User: What surface does this minibinder cover on its target, an Impact N-terminal domain-containing protein from Clostridia?

Target: MTDQYKTVRQEGRFELSDRGSRFIGLCRPIKTEEDALRLISDARVLYPEARHYVYAWRSNYLTKLQRFTDDGEPKGTAGRQVLDALVSQSIDRAAIVVVRYFGGVLLGTGGLTRAYSRSARGAVEAAIPIQFIRCESFLLETDYAVYHQLEGRLETAKFYLESPEYGASVRQIVGATSDRVDALTALIMDVSAGTALLRPEGERWIETRLEQEAADSDV

Starting binder: MTAEEIVEKLMKKLEKKDIYIASVSGNTLKVDTPSLDGKYHIAFGVELEDGEAKLNDDYFSEEEKEEIEKILKENYEDFLEIIEIVNNQ

Modelled complex:
């Protein structure tokens, strides 16, 4: 079901050190492979001459894809762990690069696995996981008296609302998830006694806060 | 041969086909394989139950899904043997 997806709001950075090796994770929202490659290129400029630039991404833009590379680390220790930082939280449209400067002490495969996982997960957390929900949107047009009666009710019911435009009438984009469209239209028609105009404006993807951190970790 | 040696032999057999077992947990294998263009790896999880192999997600193109299904069908017995050995340890 594609009525919602999780992603990250912004670039996040997390750094750790483990027995002299330094791991720097960067996580960024993306739409395309080009966006992921740009993150990697930026990481090479920002953190030059590192031993490894391990990266992964996951995206449902146009088609669903997930990818990783190890960039010279032992298989199973790096790229898969970086990808799993996205997969485990169902985060989409994001890329991670973990930059490693070798510190002279060999980490065992378990140590590398944990370091890459922690660095990637820290970068994801710093990038601020968010959720988008698909809404159907409508242009509401109504007089000022009706709008005054609607405004608080629309907000209290937590429908999607853009800022109104005030002219000869009030015009506002409003919206709801598919399962709440009938409730939205019924409220508007009831309050306006049928005088409000409501014109479909297509779908919008609306950012919402994540409500399920504990529930996701429990399962 | 020990159980560990049998699993290692099976994993090496699969690695000759560019199929890498990243982990085993219960009836689930995490598998990595080269992307179709060879530039990256893709990762999938598969659950083996009742003679069937079921993917854990659908983050793949239709062409990749066809290749993954071929991998699952052609290597089902090796995947099952790995799971059975690991679960009995």
């Amino acid at each position: 079901m594609t009525d919602q997806y999780k992603t990250v709001r912004q670039e996040g950075r997390f750094e750790l050190s483990d027995r002299g090796s330094r791991f720097i994770g960067l996580c960024r929202p993306i739409k395309t492979e080009e966006d992921a490659l740009r993150l990697i290129s930026d990481a090479r400029v920002l953190y030059p001459e590192a031993r490894h630039y391990v990266y992964a991404w996951r995206s449902n833009y146009l088609t669903k894809l997930q990818r990783f590379t190890d960039d010279g680390e032992p298989k199973g220790t790096a790229g898969r762990q970086v990808l799993d930082a996205l997969v485990s939280q169902s985060i989409d449209r994001a890329a991670i690069v973990v930059v490693r400067y070798f510190g002279g002490v060999l980490l065992g495969t378990g140590g590398l696995t944990r370091a890459y996982s922690r660095s990637a997960r820290g970068a994801v957390e710093a990038a601020i996981p968010i959720q988008f929900i698909r809404c159907e949107s409508f242009l509401l047009e109504t007089d000022y008296a009706v709008y005054h009666q609607l405004e608080g009710r629309l907000e209290t019911a937590k429908f999607y609302l853009e800022s109104p435009e005030y002219g000869a009438s009030v015009r506002q984009i409003v919206g709801a998830t598919s399962d709440r469209v009938d409730a939205l239209t019924a409220l508007i028609m009831d309050v306006s006694a049928g005088t409000a105009l409501l014109r479909p404006e297509g779908e919008r993807w609306i950012e919402t806060r994540l409500e399920q951190e504990a529930a996701d970790s429990d399962v | 041969m020990t159980a560990e040696e049998i699993v290692e032999k099976l994993m090496k057999k699969l690695e000759k086909k560019d199929i890498y077992i990243a982990s085993v947990s219960g009836n689930t294998l995490k598998v990595d394989t080269p992307s179709l263009d060879g530039k990256y790896h893709i990762a999938f999880g598969v659950e083996l139950e009742d003679g069937e192999a079921k993917l854990n997600d659908d983050y793949f193109s239709e062409e990749e899904k066809e290749e993954i299904e071929k991998i699952l069908k052609e290597n089902y017995e090796d995947f099952l043997e790995i799971i059975e050995i690991v679960n009995n340890q």

Reply: It covers several strands and nearby loop and helix residues. The binder's third strand pairs with the target's backbone at F68, while binder Y59 rests against target R58, S59, L65, Q66 and D92. All structures and binding outcomes here are computed predictions, not measurements.

User: The first trial makes the binder substitutions H41E and F60L. Does this variant retain less affinity than the start?

Reply: No, it is predicted to hold more, and becomes the current lead. E41 keeps histidine's backbone hydrogen bond and packing with target F68, adding a salt bridge to target K75. Loop position 60 only grazes the target before and after. Neither substitution can be credited alone.

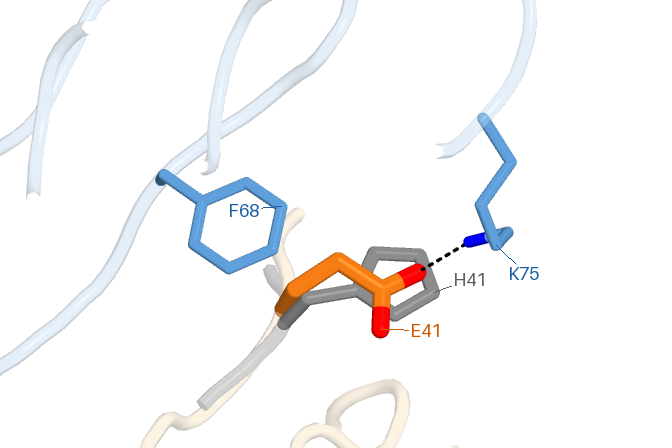
H41E beside target F68 and K75, with the old side chain gray, the new orange and target residues blue. Only one of the repeated predictions is pictured each time, with dashes for its possible hydrogen bonds; some don't hold up in repeat predictions, and the text doesn't count them.

User: Is E41D harmful or helpful?

Reply: Harmful to predicted binding. Aspartate still reaches target K75 but lies near the target's negative D70, and binder A43 loses its backbone pairing with target Q66. The shorter side chain may fit this strand less comfortably.

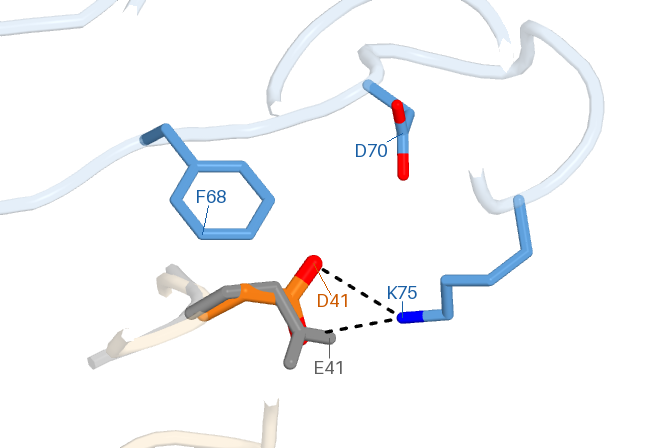
E41D with target F68, D70 and K75.

User: Is binding impaired by Y40L, A43V, F44Y and D57N together?

Reply: Yes, severely in the prediction, which finds no reliable pose. In the current lead, binder Y40 and A43 hydrogen-bond to target R67 and Q66 respectively, while F44 and D57 make only glancing contact. Valine might crowd the paired strands, but the cause is unresolved.

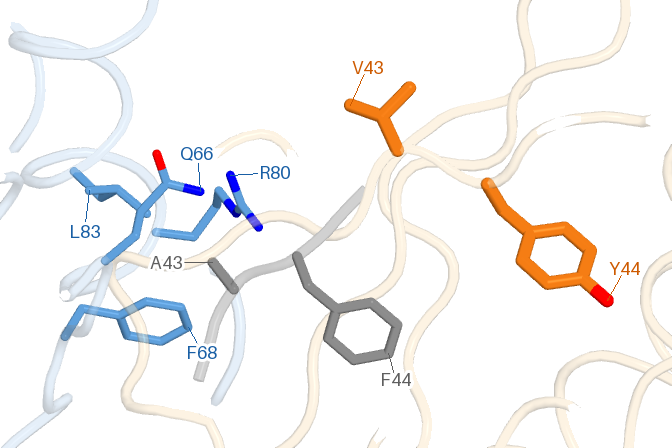
A43V and F44Y laid onto the earlier pose, with target Q66, F68, R80 and L83.

User: Would K9E, Y40G, I42L and A43G be expected to raise or lower binding?

Reply: Raise it, most likely, and all four join the current lead. In the third strand, L42 packs against target Q66, which isoleucine only brushed, while G43 keeps a backbone hydrogen bond to it. G40 gives up tyrosine's hold on target R67, which now forms a salt bridge with binder D37 instead of E64. Position 9, in the first helix, makes no steady contact. The individual contributions are unclear.

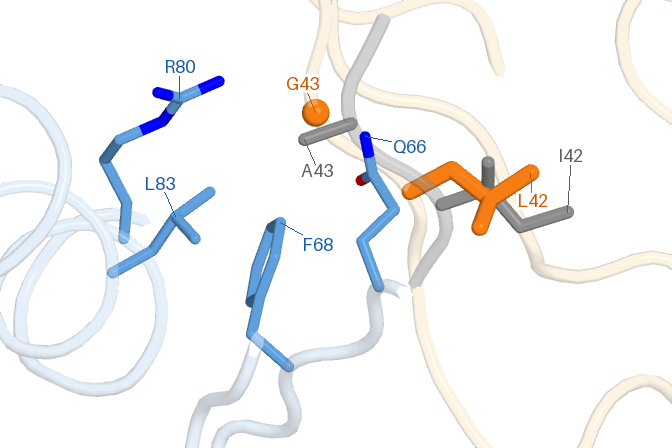
A43G and I42L with target Q66, F68, R80 and L83.

User: Does the variant with S35H and D58Y retain less affinity than the current lead?

Reply: Yes, far less by prediction, with no dependable placement. Both are binder loop positions: S35 skims target R67, and D58 makes a backbone hydrogen bond with target N60. Either ring may be too bulky.

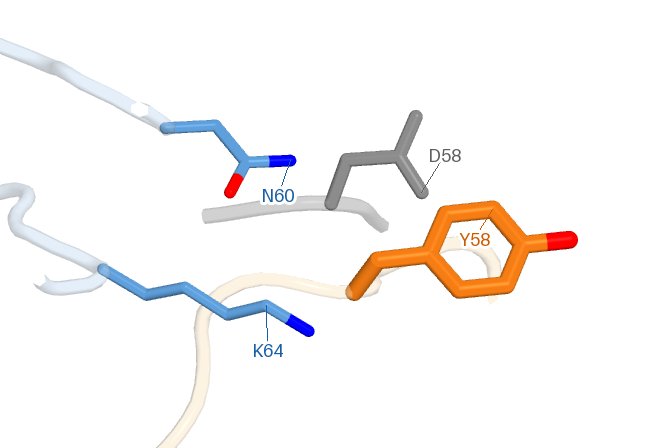
D58Y laid onto the earlier pose, with target N60 and K64.

User: Are E41L and G43L harmful or helpful?

Reply: Very harmful, apparently, as no convincing complex is predicted. Leucine cannot form E41's salt bridge to target K75, and at binder position 43 it adds bulk where the backbone meets target Q66. Crowding is plausible, since the earlier variant containing A43V also fares badly.

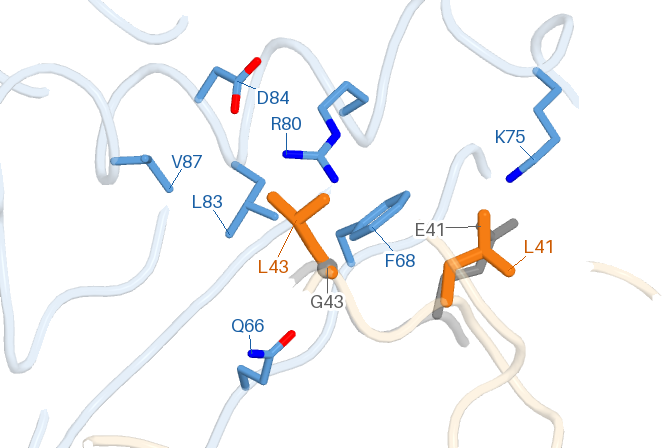
E41L and G43L laid onto the earlier pose, with target Q66, F68, K75, R80 and L83.

User: Is binding impaired by D32K, D58M, Y59F and L60F?

Reply: Yes, modelled binding is greatly impaired and the pose is uncertain. D32, in the binder's second strand, packs against target F68 and pairs with target R80, which lysine would probably repel. The other substitutions alter the loop covering target N60 and Q66, so they may contribute too.

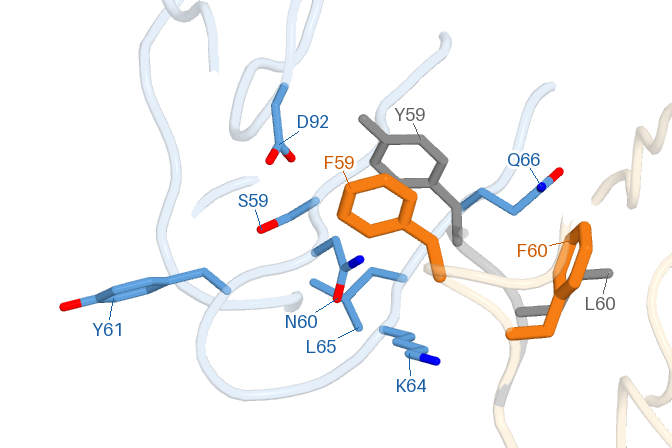
Y59F and L60F laid onto the earlier pose, with target S59, N60, Q66 and D92.

User: Would V31I with Y59K be expected to raise or lower binding?

Reply: Lower it sharply, most likely, with no trustworthy pose remaining. Binder V31 hardly meets target R80, whereas Y59 lies across target R58, S59, N60, Q66 and D92. Losing that broad ring seems the likelier cause.

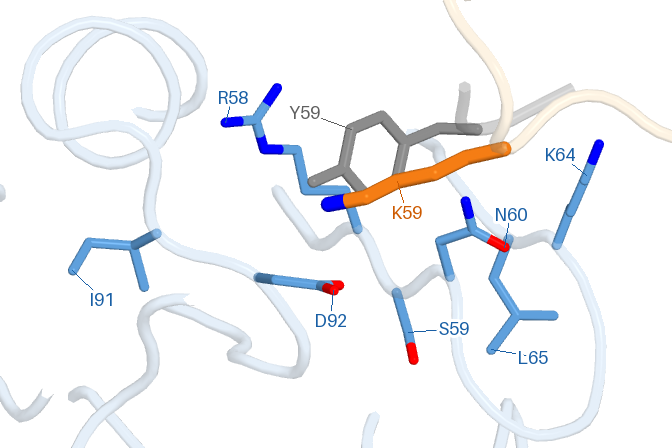
Y59K laid onto the earlier pose, with target R58, S59, N60 and D92.

User: Does the variant with D57N and L60E retain less affinity?

Reply: Yes, much less is predicted, and its placement is unreliable. In the current lead, both loop residues meet target Q66, D57 through a hydrogen bond and L60 through packing. Glutamate may be a poor replacement for that nonpolar contact, though D57N could also matter.

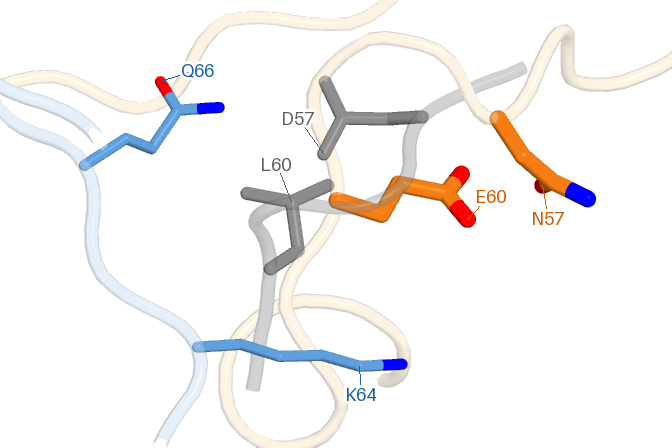
L60E and D57N laid onto the earlier pose, with target K64 and Q66.

User: Are K30A and D58Y harmful or helpful?

Reply: Very harmful to computed binding. Alanine removes the salt bridge from the binder's second strand to target D84, and Y58 loses the backbone hydrogen bond with target N60. Binder D57 and L60 also let go of target Q66. New contacts, including a hydrogen bond from binder Y59 to target D92, apparently cannot compensate.

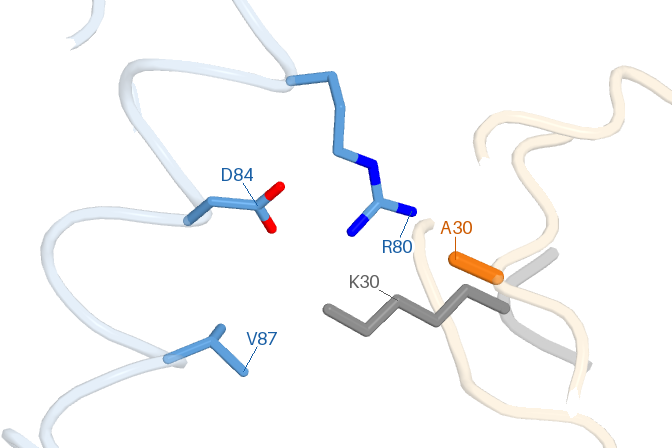
K30A with target R80, D84 and V87.

User: Is binding impaired by K65V?

Reply: Not at all; predicted binding is enhanced, and V65 joins the current lead. The lysine, in the binder's second helix, sits near the target's positive K64. Valine makes no steady contact, so the gain probably comes from removing repulsion.

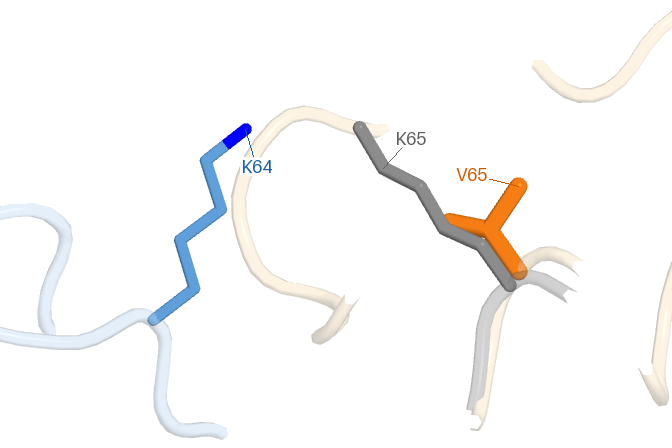
K65V with target K64.

User: Relative to the current lead, would L42K and Y59F be expected to raise or lower binding?

Reply: Lower it greatly, most likely, leaving no well-defined complex. Binder L42 now only brushes target Q66 and F68, but lysine brings charge into the pairing strand. Phenylalanine keeps Y59's ring but lacks its hydroxyl, which may matter near target D92. Either could be responsible.

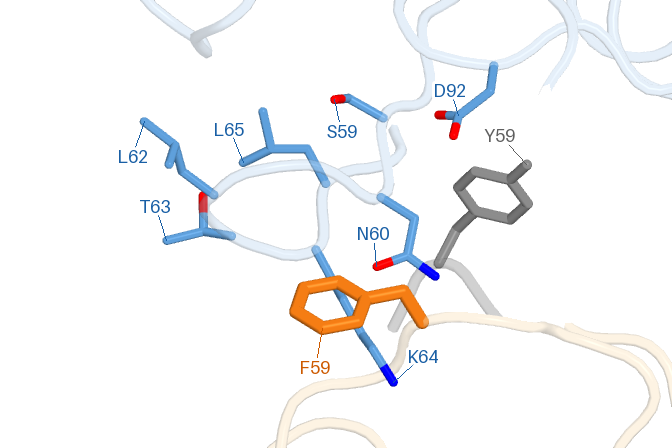
Y59F laid onto the earlier pose, with target S59, N60 and D92.

User: Does the variant with K30H and A53P retain less affinity?

Reply: Yes, it is predicted to retain less. Histidine loses the salt bridge to target D84, suggesting that K30 is useful despite lying near the target's positive R80. Binder position 53 has no steady target contact, but proline could disturb the fourth strand.

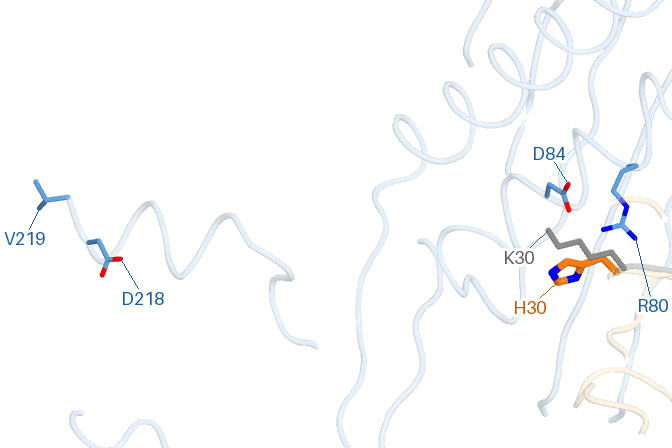
K30H with target R80, D84, D218 and V219.

User: Is E41M harmful or helpful?

Reply: Neither, apparently: predicted binding is about the same, so E41 stays. Methionine keeps the backbone bond and packing with target F68 but loses the salt bridge to target K75. Since aspartate keeps that bridge and fares worse, side-chain length and fit may matter more than charge.

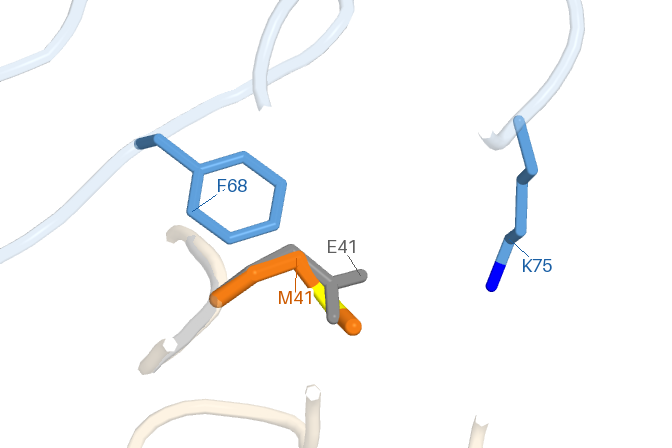
E41M with target F68 and K75.

User: Is binding impaired by M11K and T33V?

Reply: No, it is predicted to be preserved, and the current lead stands. Neither position, in the binder's first helix and second strand respectively, contacts the target steadily before or after.

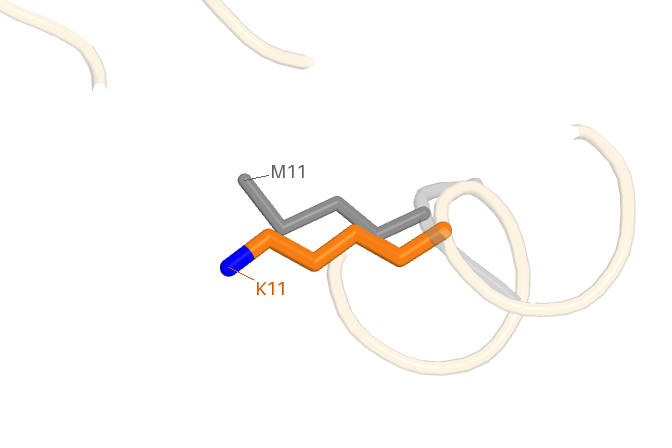
M11K, with no target residue close enough to draw.

User: Which design is best overall, and what does this target want?

Reply: The best carries K9E, Y40G, H41E, I42L, A43G, F60L and K65V. It is predicted to bind far better than the start, with a confidently modelled interface.

Final binder: MTAEEIVEELMKKLEKKDIYIASVSGNTLKVDTPSLDGKGELGFGVELEDGEAKLNDDYLSEEEVEEIEKILKENYEDFLEIIEIVNNQ

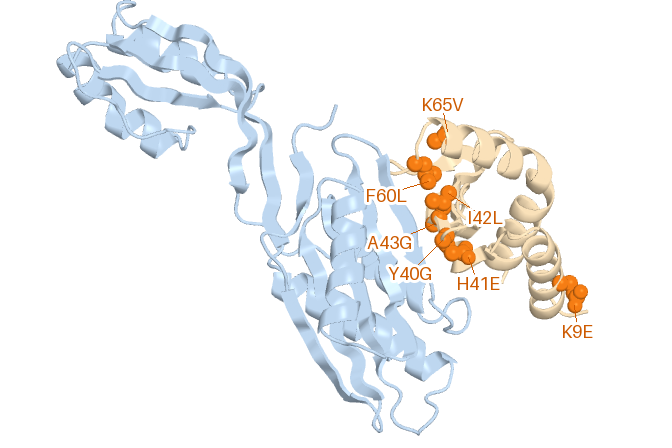
The final complex, with the target pale blue, the binder pale orange and side chains that differ from the start as orange spheres.

The predictions favor a binder strand that makes backbone hydrogen bonds with target F68 and Q66, with a long, flexible glutamate or methionine at position 41 and probably a very small residue at 43. They also favor keeping binder D58 against target N60, and the Y59 ring on the neighboring patch. Around these sit complementary charges: binder K30 with target D84, D32 with target R80, and D37 with target R67.

Single substitutions argue against aspartate at binder position 41 and lysine at 65, near target K64. Evidence from combined substitutions is less certain, but suggests avoiding bulk at 43 and 58, charge at 42 and 60, and replacement of K30, D32 or Y59.